Shaping a nanobody against a bacterial gamma-glutamylcyclotransferase

The surface this nanobody covers on its target, a bacterial gamma-glutamylcyclotransferase, combines helices, loops and strand residues, with aromatic and aliphatic side chains lying among charged ones. All structures and effects here come from comparing computer predictions, and none is measured.

Target: MTMDAPLRLFVYGTLKRGFWNHRRFCDGFVSAQDAAVCGRLYEMPSGLPALLVPEESVLAEGSADVREDLQMQEHPGRDPADAFQAATAAAGEWMRVSGEMFTFDDPKPRLRDLDWLEGFQPGEPCFYRRVLVPVETSAGTAAAWTYIIAEEPSRDWRLLRSGAWPEEGGPGGRD

Starting nanobody: DVQLQASGGGSVQAGGSLRLSCVASQNISTFLQIGWYRQVPGSQRERVALIMYDYAYYAGSVEGRFTISRDNAKNSIYLQMNNLKPEDSAVYYCRALGDGSYWGQGTQVTVSS

Backbone model:
């Protein structure tokens, strides 16, 4: 009997606890932890965040088959801790991006609704890619799904140097 | 709570055109994404066309034939479907995502050979 693994999701924006999309899309998590990824976090002109990660850290692409996605989550073919370290060593100014990792015991309806929220369709052009990445928590490094921009950020997107969204003292606030 | 009312489906011969409409009960001009999905029995809804922020995305199977648009003054979302194929037969659902996620009730499109 194969153990059913809970879905792991890293969130950095409106899905975080206390933010606009959390209750509808993330209610019912079985665990939540502070977490981080190696990446760059941007604020779009809309005020919403967008994440880019080193391609070296991408362990898998999201698929239409939830069972395949969970198998990749548990058996990504590379040790997540090794992949995290490789990402931090990659060329470019990659930084620590703060967020949360949730686990869910209802992966199929959960991923369906999250993919619909983000406009993700496997195998089709999308604004966001769903990818499996190494995620650092206080308990160690694990593989988790997240949504990253598919293309390089526009020049008018602002890099969030704190690695967190929203930034304390953002537009209208103090530094 | 936003209600979305989809219409414009029907039967048409291959090569024909249809225009789907979706009217929102409230102002949706600031919504982050608007779109059309379709579903055949036994499958999940698949994305057909989506405006996300200022970018339009189309399924590869419809690119060049379908055009998504919006009319903010009428709180409406449209899908112009040209050169229809039997494979386009499905129930089409409009969607709007803003301060909540809203779906229309669906409209049937049937394309005969």

Numbering runs sequentially along each chain, without an antibody scheme. Initially, the binder's CDR2 lies against the target's Phe127 and its neighbours, while CDR3 meets the target's helical Trp116 and Leu117. Each round mutates the template, the best design so far, and is judged against it.

1. Tighter or looser binding after Leu32Tyr+Tyr53Trp? Far looser, by prediction. In the template, CDR1's Leu32 only grazes the target's Leu48, while CDR2's Tyr53 rests on the target's Met44, Leu48 and Phe127. The variant finds no dependable pose. Two larger side chains may crowd this patch, but we cannot separate their effects.

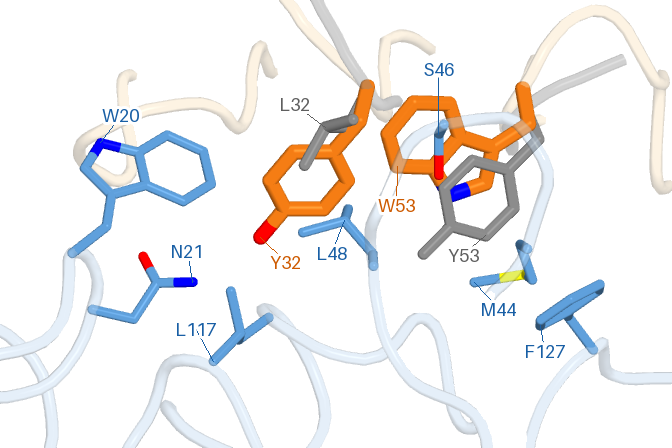
Leu32Tyr+Tyr53Trp overlaid on the template's pose near target Met44, Leu48 and Phe127, with old side chains gray, new ones orange and target residues blue. These views use one predicted model apiece and draw its polar contacts as dashes; the description keeps to bonds found in a majority of the models.

2. What does Arg95Lys do to the interaction? It tightens it in the model, and the variant becomes the template. In CDR3, Arg95 both lies against the target's Trp116 and hydrogen-bonds to its backbone. Lysine keeps only the bond, and the pose shifts. Perhaps the slimmer side chain lets the binder settle more comfortably.

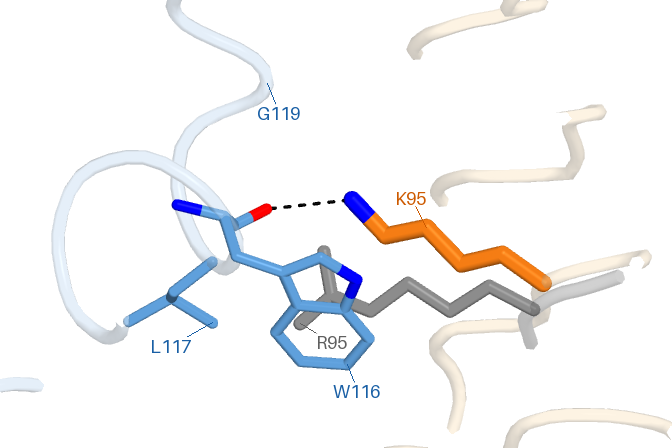
Arg95Lys beside target Trp116, Leu117 and Gly119.

3. Does Ala59Glu+Ser101Tyr make this a weaker binder? Yes, a much weaker one is predicted. CDR2's Ala59 sits at the edge of the target's Glu124, and CDR3's Ser101 bonds through its backbone to the target's Arg24. With no reliable pose for the variant, we can only suspect charge repulsion at the first site or crowding at the second.

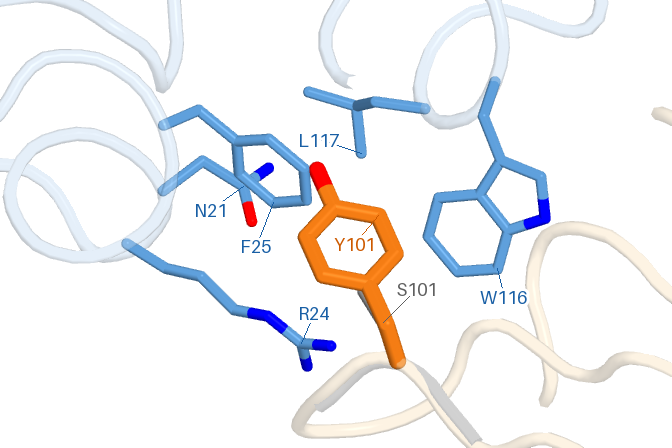
Ser101Tyr overlaid on the template's pose near target Arg24, Phe25 and Trp116.

4. Should we count Tyr53Ile+Tyr55Leu as a gain of binding? No, it is computed to lose heavily. Both CDR2 tyrosines touch the target's Phe127, and Tyr53 also contacts Met44 and Leu48 and now hydrogen-bonds to Tyr128. The model cannot place the variant with confidence. Branched side chains may be poor substitutes for flat rings here.

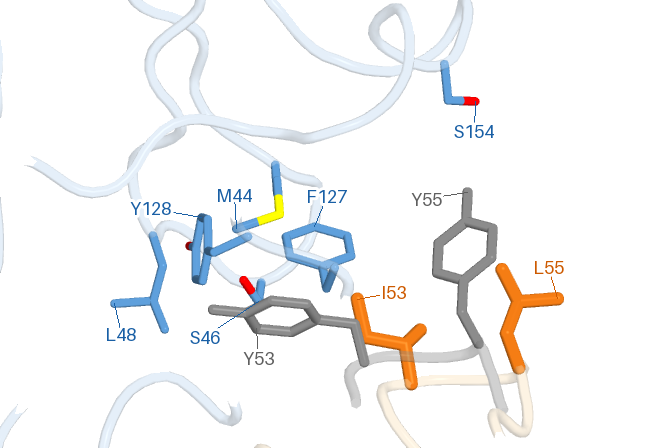
Tyr53Ile+Tyr55Leu overlaid on the template's pose near target Met44, Leu48, Phe127 and Tyr128.

5. How does Tyr57Ile+Lys95Tyr+Ser101Trp affect recognition of the target? Predicted recognition is essentially the same, though the pose is different. CDR2's Tyr57 covers the target's Pro125, Cys126 and Phe127, whereas isoleucine reaches only Phe127. Tyr95 makes no lasting contact, and Trp101 trades the bond to Arg24 for packing on the target's Trp116, Gly119, Phe120 and Gln121. Gains may offset losses, and the template stays.

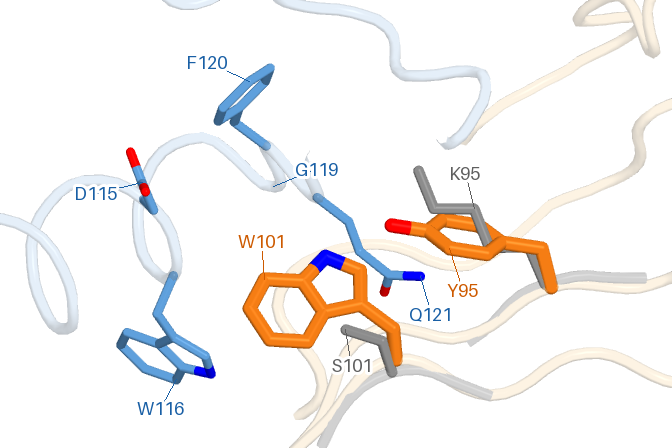
Lys95Tyr+Ser101Trp near target Trp116, Phe120 and Gln121, with the old binder overlaid on the new pose.

6. A quick check on Met52Val+Tyr53Val+Lys95Phe: gain, loss or wash? A large predicted loss, with no trustworthy pose. CDR2's Met52 normally reaches the target's Glu118, Phe127 and Tyr128. Two short valines probably leave that region underfilled, and phenylalanine cannot donate lysine's hydrogen bond to the target's Trp116. Any of the three could be responsible.

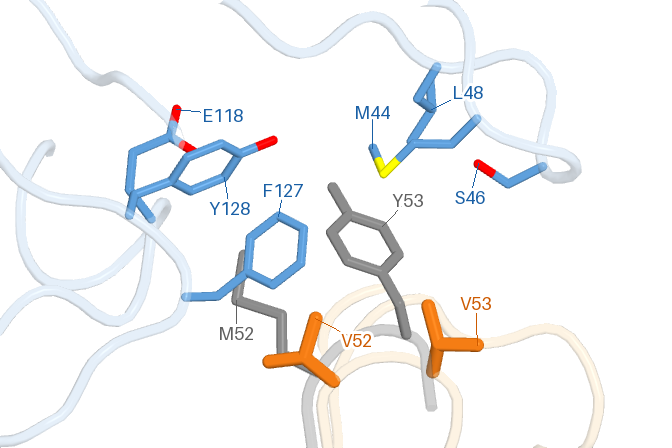
Met52Val+Tyr53Val overlaid on the template's pose near target Glu118, Phe127 and Tyr128.

7. Is binding tighter or looser with Leu32Tyr+Tyr57Phe? Tighter, the model says, and both mutations enter the template. The partners are unchanged: the target's Leu48 for position 32, and its Pro125, Cys126 and Phe127 for position 57. Contacts therefore do not explain the gain, though the hydroxyl at 57 appears dispensable. Since Tyr32 is acceptable here, suspicion for round 1 shifts toward Trp53.

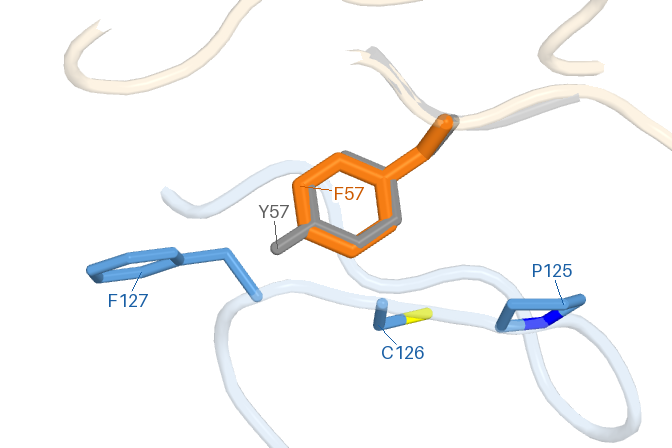
Tyr57Phe against target Pro125, Cys126 and Phe127.

8. What happens to the interaction with Ala59Asp? It loosens sharply in the prediction, leaving no credible pose. This lone mutation puts a carboxylate where alanine brushes the target's Glu124. Repulsion between like charges is the natural inference, and it fits the glutamate of round 3 too.

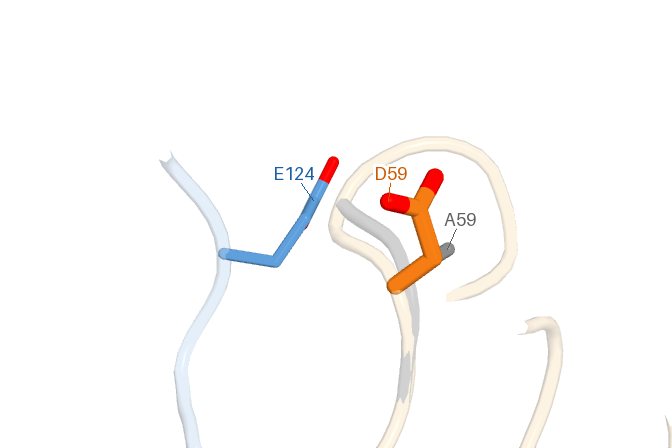
Ala59Asp overlaid on the template's pose beside target Glu124.

9. Is the binder weaker with Tyr32Leu+Ala59Arg+Ser101Trp? Yes, it is predicted to be weaker. Arg59 packs against the target's Glu124 and forms a salt bridge with it, but Leu32 hardly reaches the target's Leu48. Trp101 leaves the target's Arg24 and Phe25, serine's partners, for Trp116 and Leu117. Whatever the salt bridge contributes, it does not carry this combination.

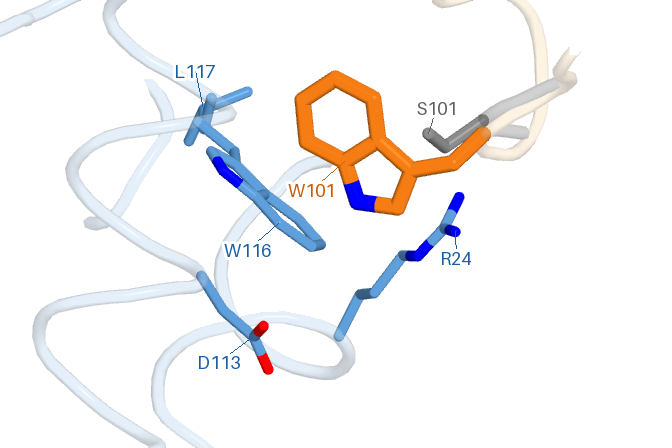
Ser101Trp near target Arg24, Trp116 and Leu117, with the old binder overlaid on the new pose.

10. Is Lys95Tyr+Ser101Trp a gain-of-binding variant? No, modelled binding falls steeply, and the pose becomes uncertain. Two bulky rings replace residues that bond to the target's Trp116 and Arg24. The same pair is tolerated in round 5, alongside Leu32 and Ile57 and in another pose, so its effect seems to depend on its surroundings.

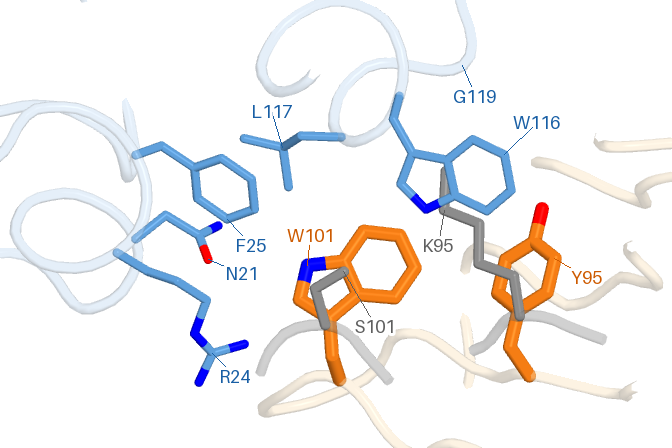
Lys95Tyr+Ser101Trp near target Arg24, Phe25 and Trp116.

11. What does Tyr53Phe mean for recognition? Recognition is predicted to improve, and we carry the mutation forward. In the current template, Tyr53 simply packs against the target's Met44, Leu48, Phe127 and Tyr128. Phenylalanine keeps those contacts and adds Ser46. This largely greasy patch seems to prefer a plain six-membered ring, consistent with the poor showing of variants bearing tryptophan, isoleucine or valine.

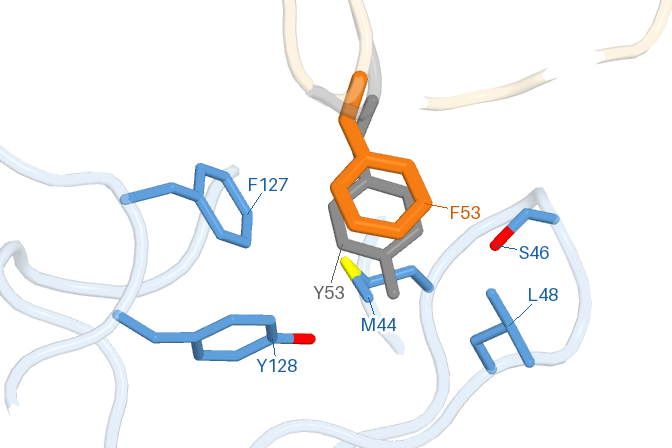
Tyr53Phe among target Met44, Ser46, Leu48, Phe127 and Tyr128.

12. Gain, loss or wash for Gly100Asp? A wash in the calculation, so the template stands. CDR3's Gly100 has no consistent partner, while aspartate forms a salt bridge with the target's Arg24. The cost of stripping water from both charges may cancel the attraction.

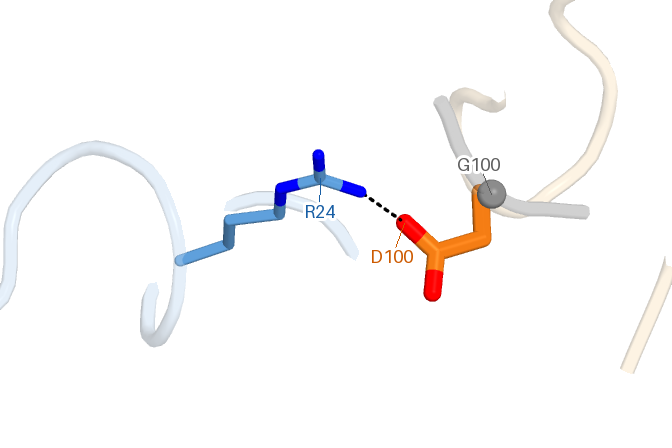
Gly100Asp beside target Arg24.

13. Tighter or looser after Gln33Lys+Lys95Met+Ser101Gln? Much looser, as modelled. In CDR1, position 33 moves its hydrogen bond from the backbone of the target's Leu117 to that of Trp116. Met95 lies against Trp116 without bonding, while Gln101 touches it and bonds to the target's Arg24. The binder's framework also loses contacts: Gln44 with Arg112, Arg45 with Trp116, and Arg47's backbone bond with Gln121. The disturbance thus appears to spread beyond the mutated sites.

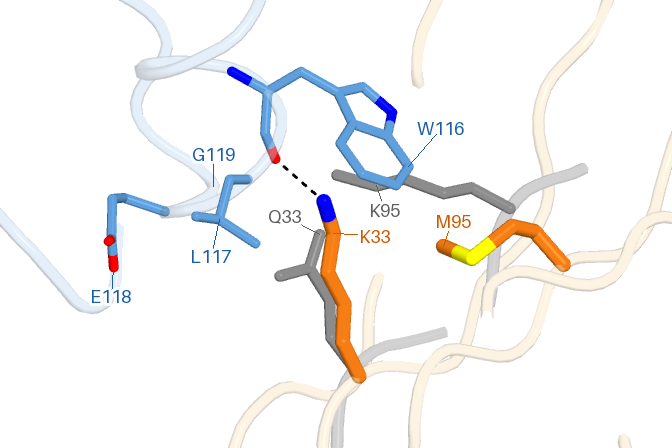
Gln33Lys+Lys95Met beside target Trp116 and Leu117.

14. What does Tyr55Met+Ser101Thr do to the interaction? It is expected to loosen it greatly. Met55 still meets the target's Phe127, but without an aromatic face. Thr101 loses the backbone bond to the target's Arg24 and only skims Arg24, Phe25 and Leu117. Either change could be costly.

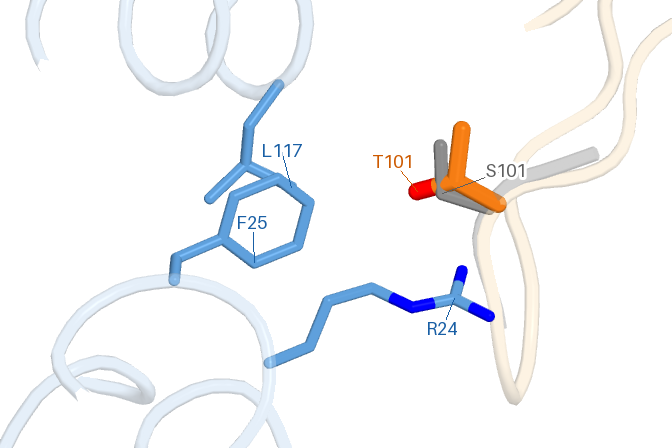
Ser101Thr near target Arg24, Phe25 and Leu117.

15. Does Ala59Ser+Lys95Ser+Leu97Ile weaken the binder? No, it is predicted to strengthen it, giving a new template. Ser59, like alanine, just brushes the target's Glu124. Ser95 hydrogen-bonds to the target's Trp116, and CDR3's Ile97 adds Trp116 to leucine's contact with Leu117. The binder's Ser101 gains packing on Phe25 and Trp116, although its Gln44 and Arg45 lose their contacts. CDR3 may fit more closely around Trp116, but no single mutation can claim the credit.

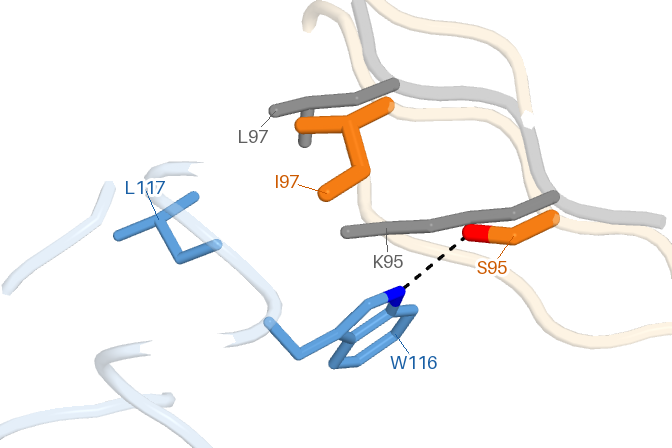
Lys95Ser+Leu97Ile against target Trp116 and Leu117.

That last variant is the best overall. It differs from the start by Leu32Tyr+Tyr53Phe+Tyr57Phe+Ala59Ser+Arg95Ser+Leu97Ile, and is predicted to bind far better, with a confidently modelled interface.

Final nanobody: DVQLQASGGGSVQAGGSLRLSCVASQNISTFYQIGWYRQVPGSQRERVALIMFDYAFYSGSVEGRFTISRDNAKNSIYLQMNNLKPEDSAVYYCSAIGDGSYWGQGTQVTVSS

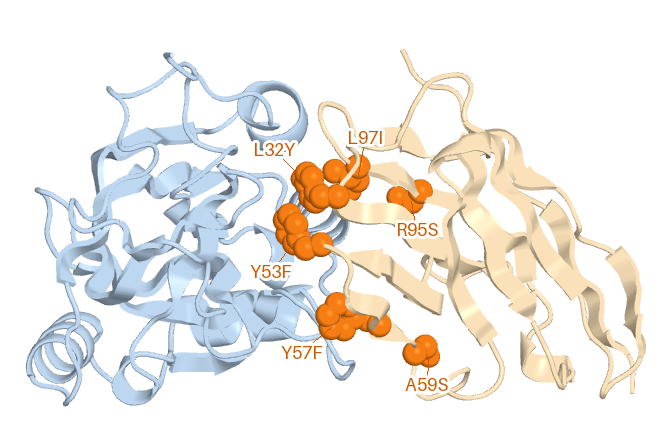
The whole final complex, with the target pale blue, the binder pale orange and side chains that differ from the start as orange spheres.

So what does this target want? Around its Phe127, the predictions favor a hydrophobic, ring-rich CDR2: Met52, Phe53, Tyr55 and Phe57, with Tyr32 nearby on the target's Leu48. Around its Trp116 and Leu117, they favor a compact hydrogen-bonding residue at binder position 95, aliphatic Ile97 and small Ser101, whose backbone bonds to the target's Arg24. The binder's Gln33 and Arg47 bond to the target's backbone, and its framework Tyr37 and Trp103 flank Trp116. Position 59 fares best small and neutral.

The predictions argue against an acid facing the target's Glu124, and, less firmly because those mutations come in groups, against removing the rings at binder positions 53 and 55 or enlarging 101. Nor do they reward a salt bridge for its own sake: neither variant that adds one improves on its template.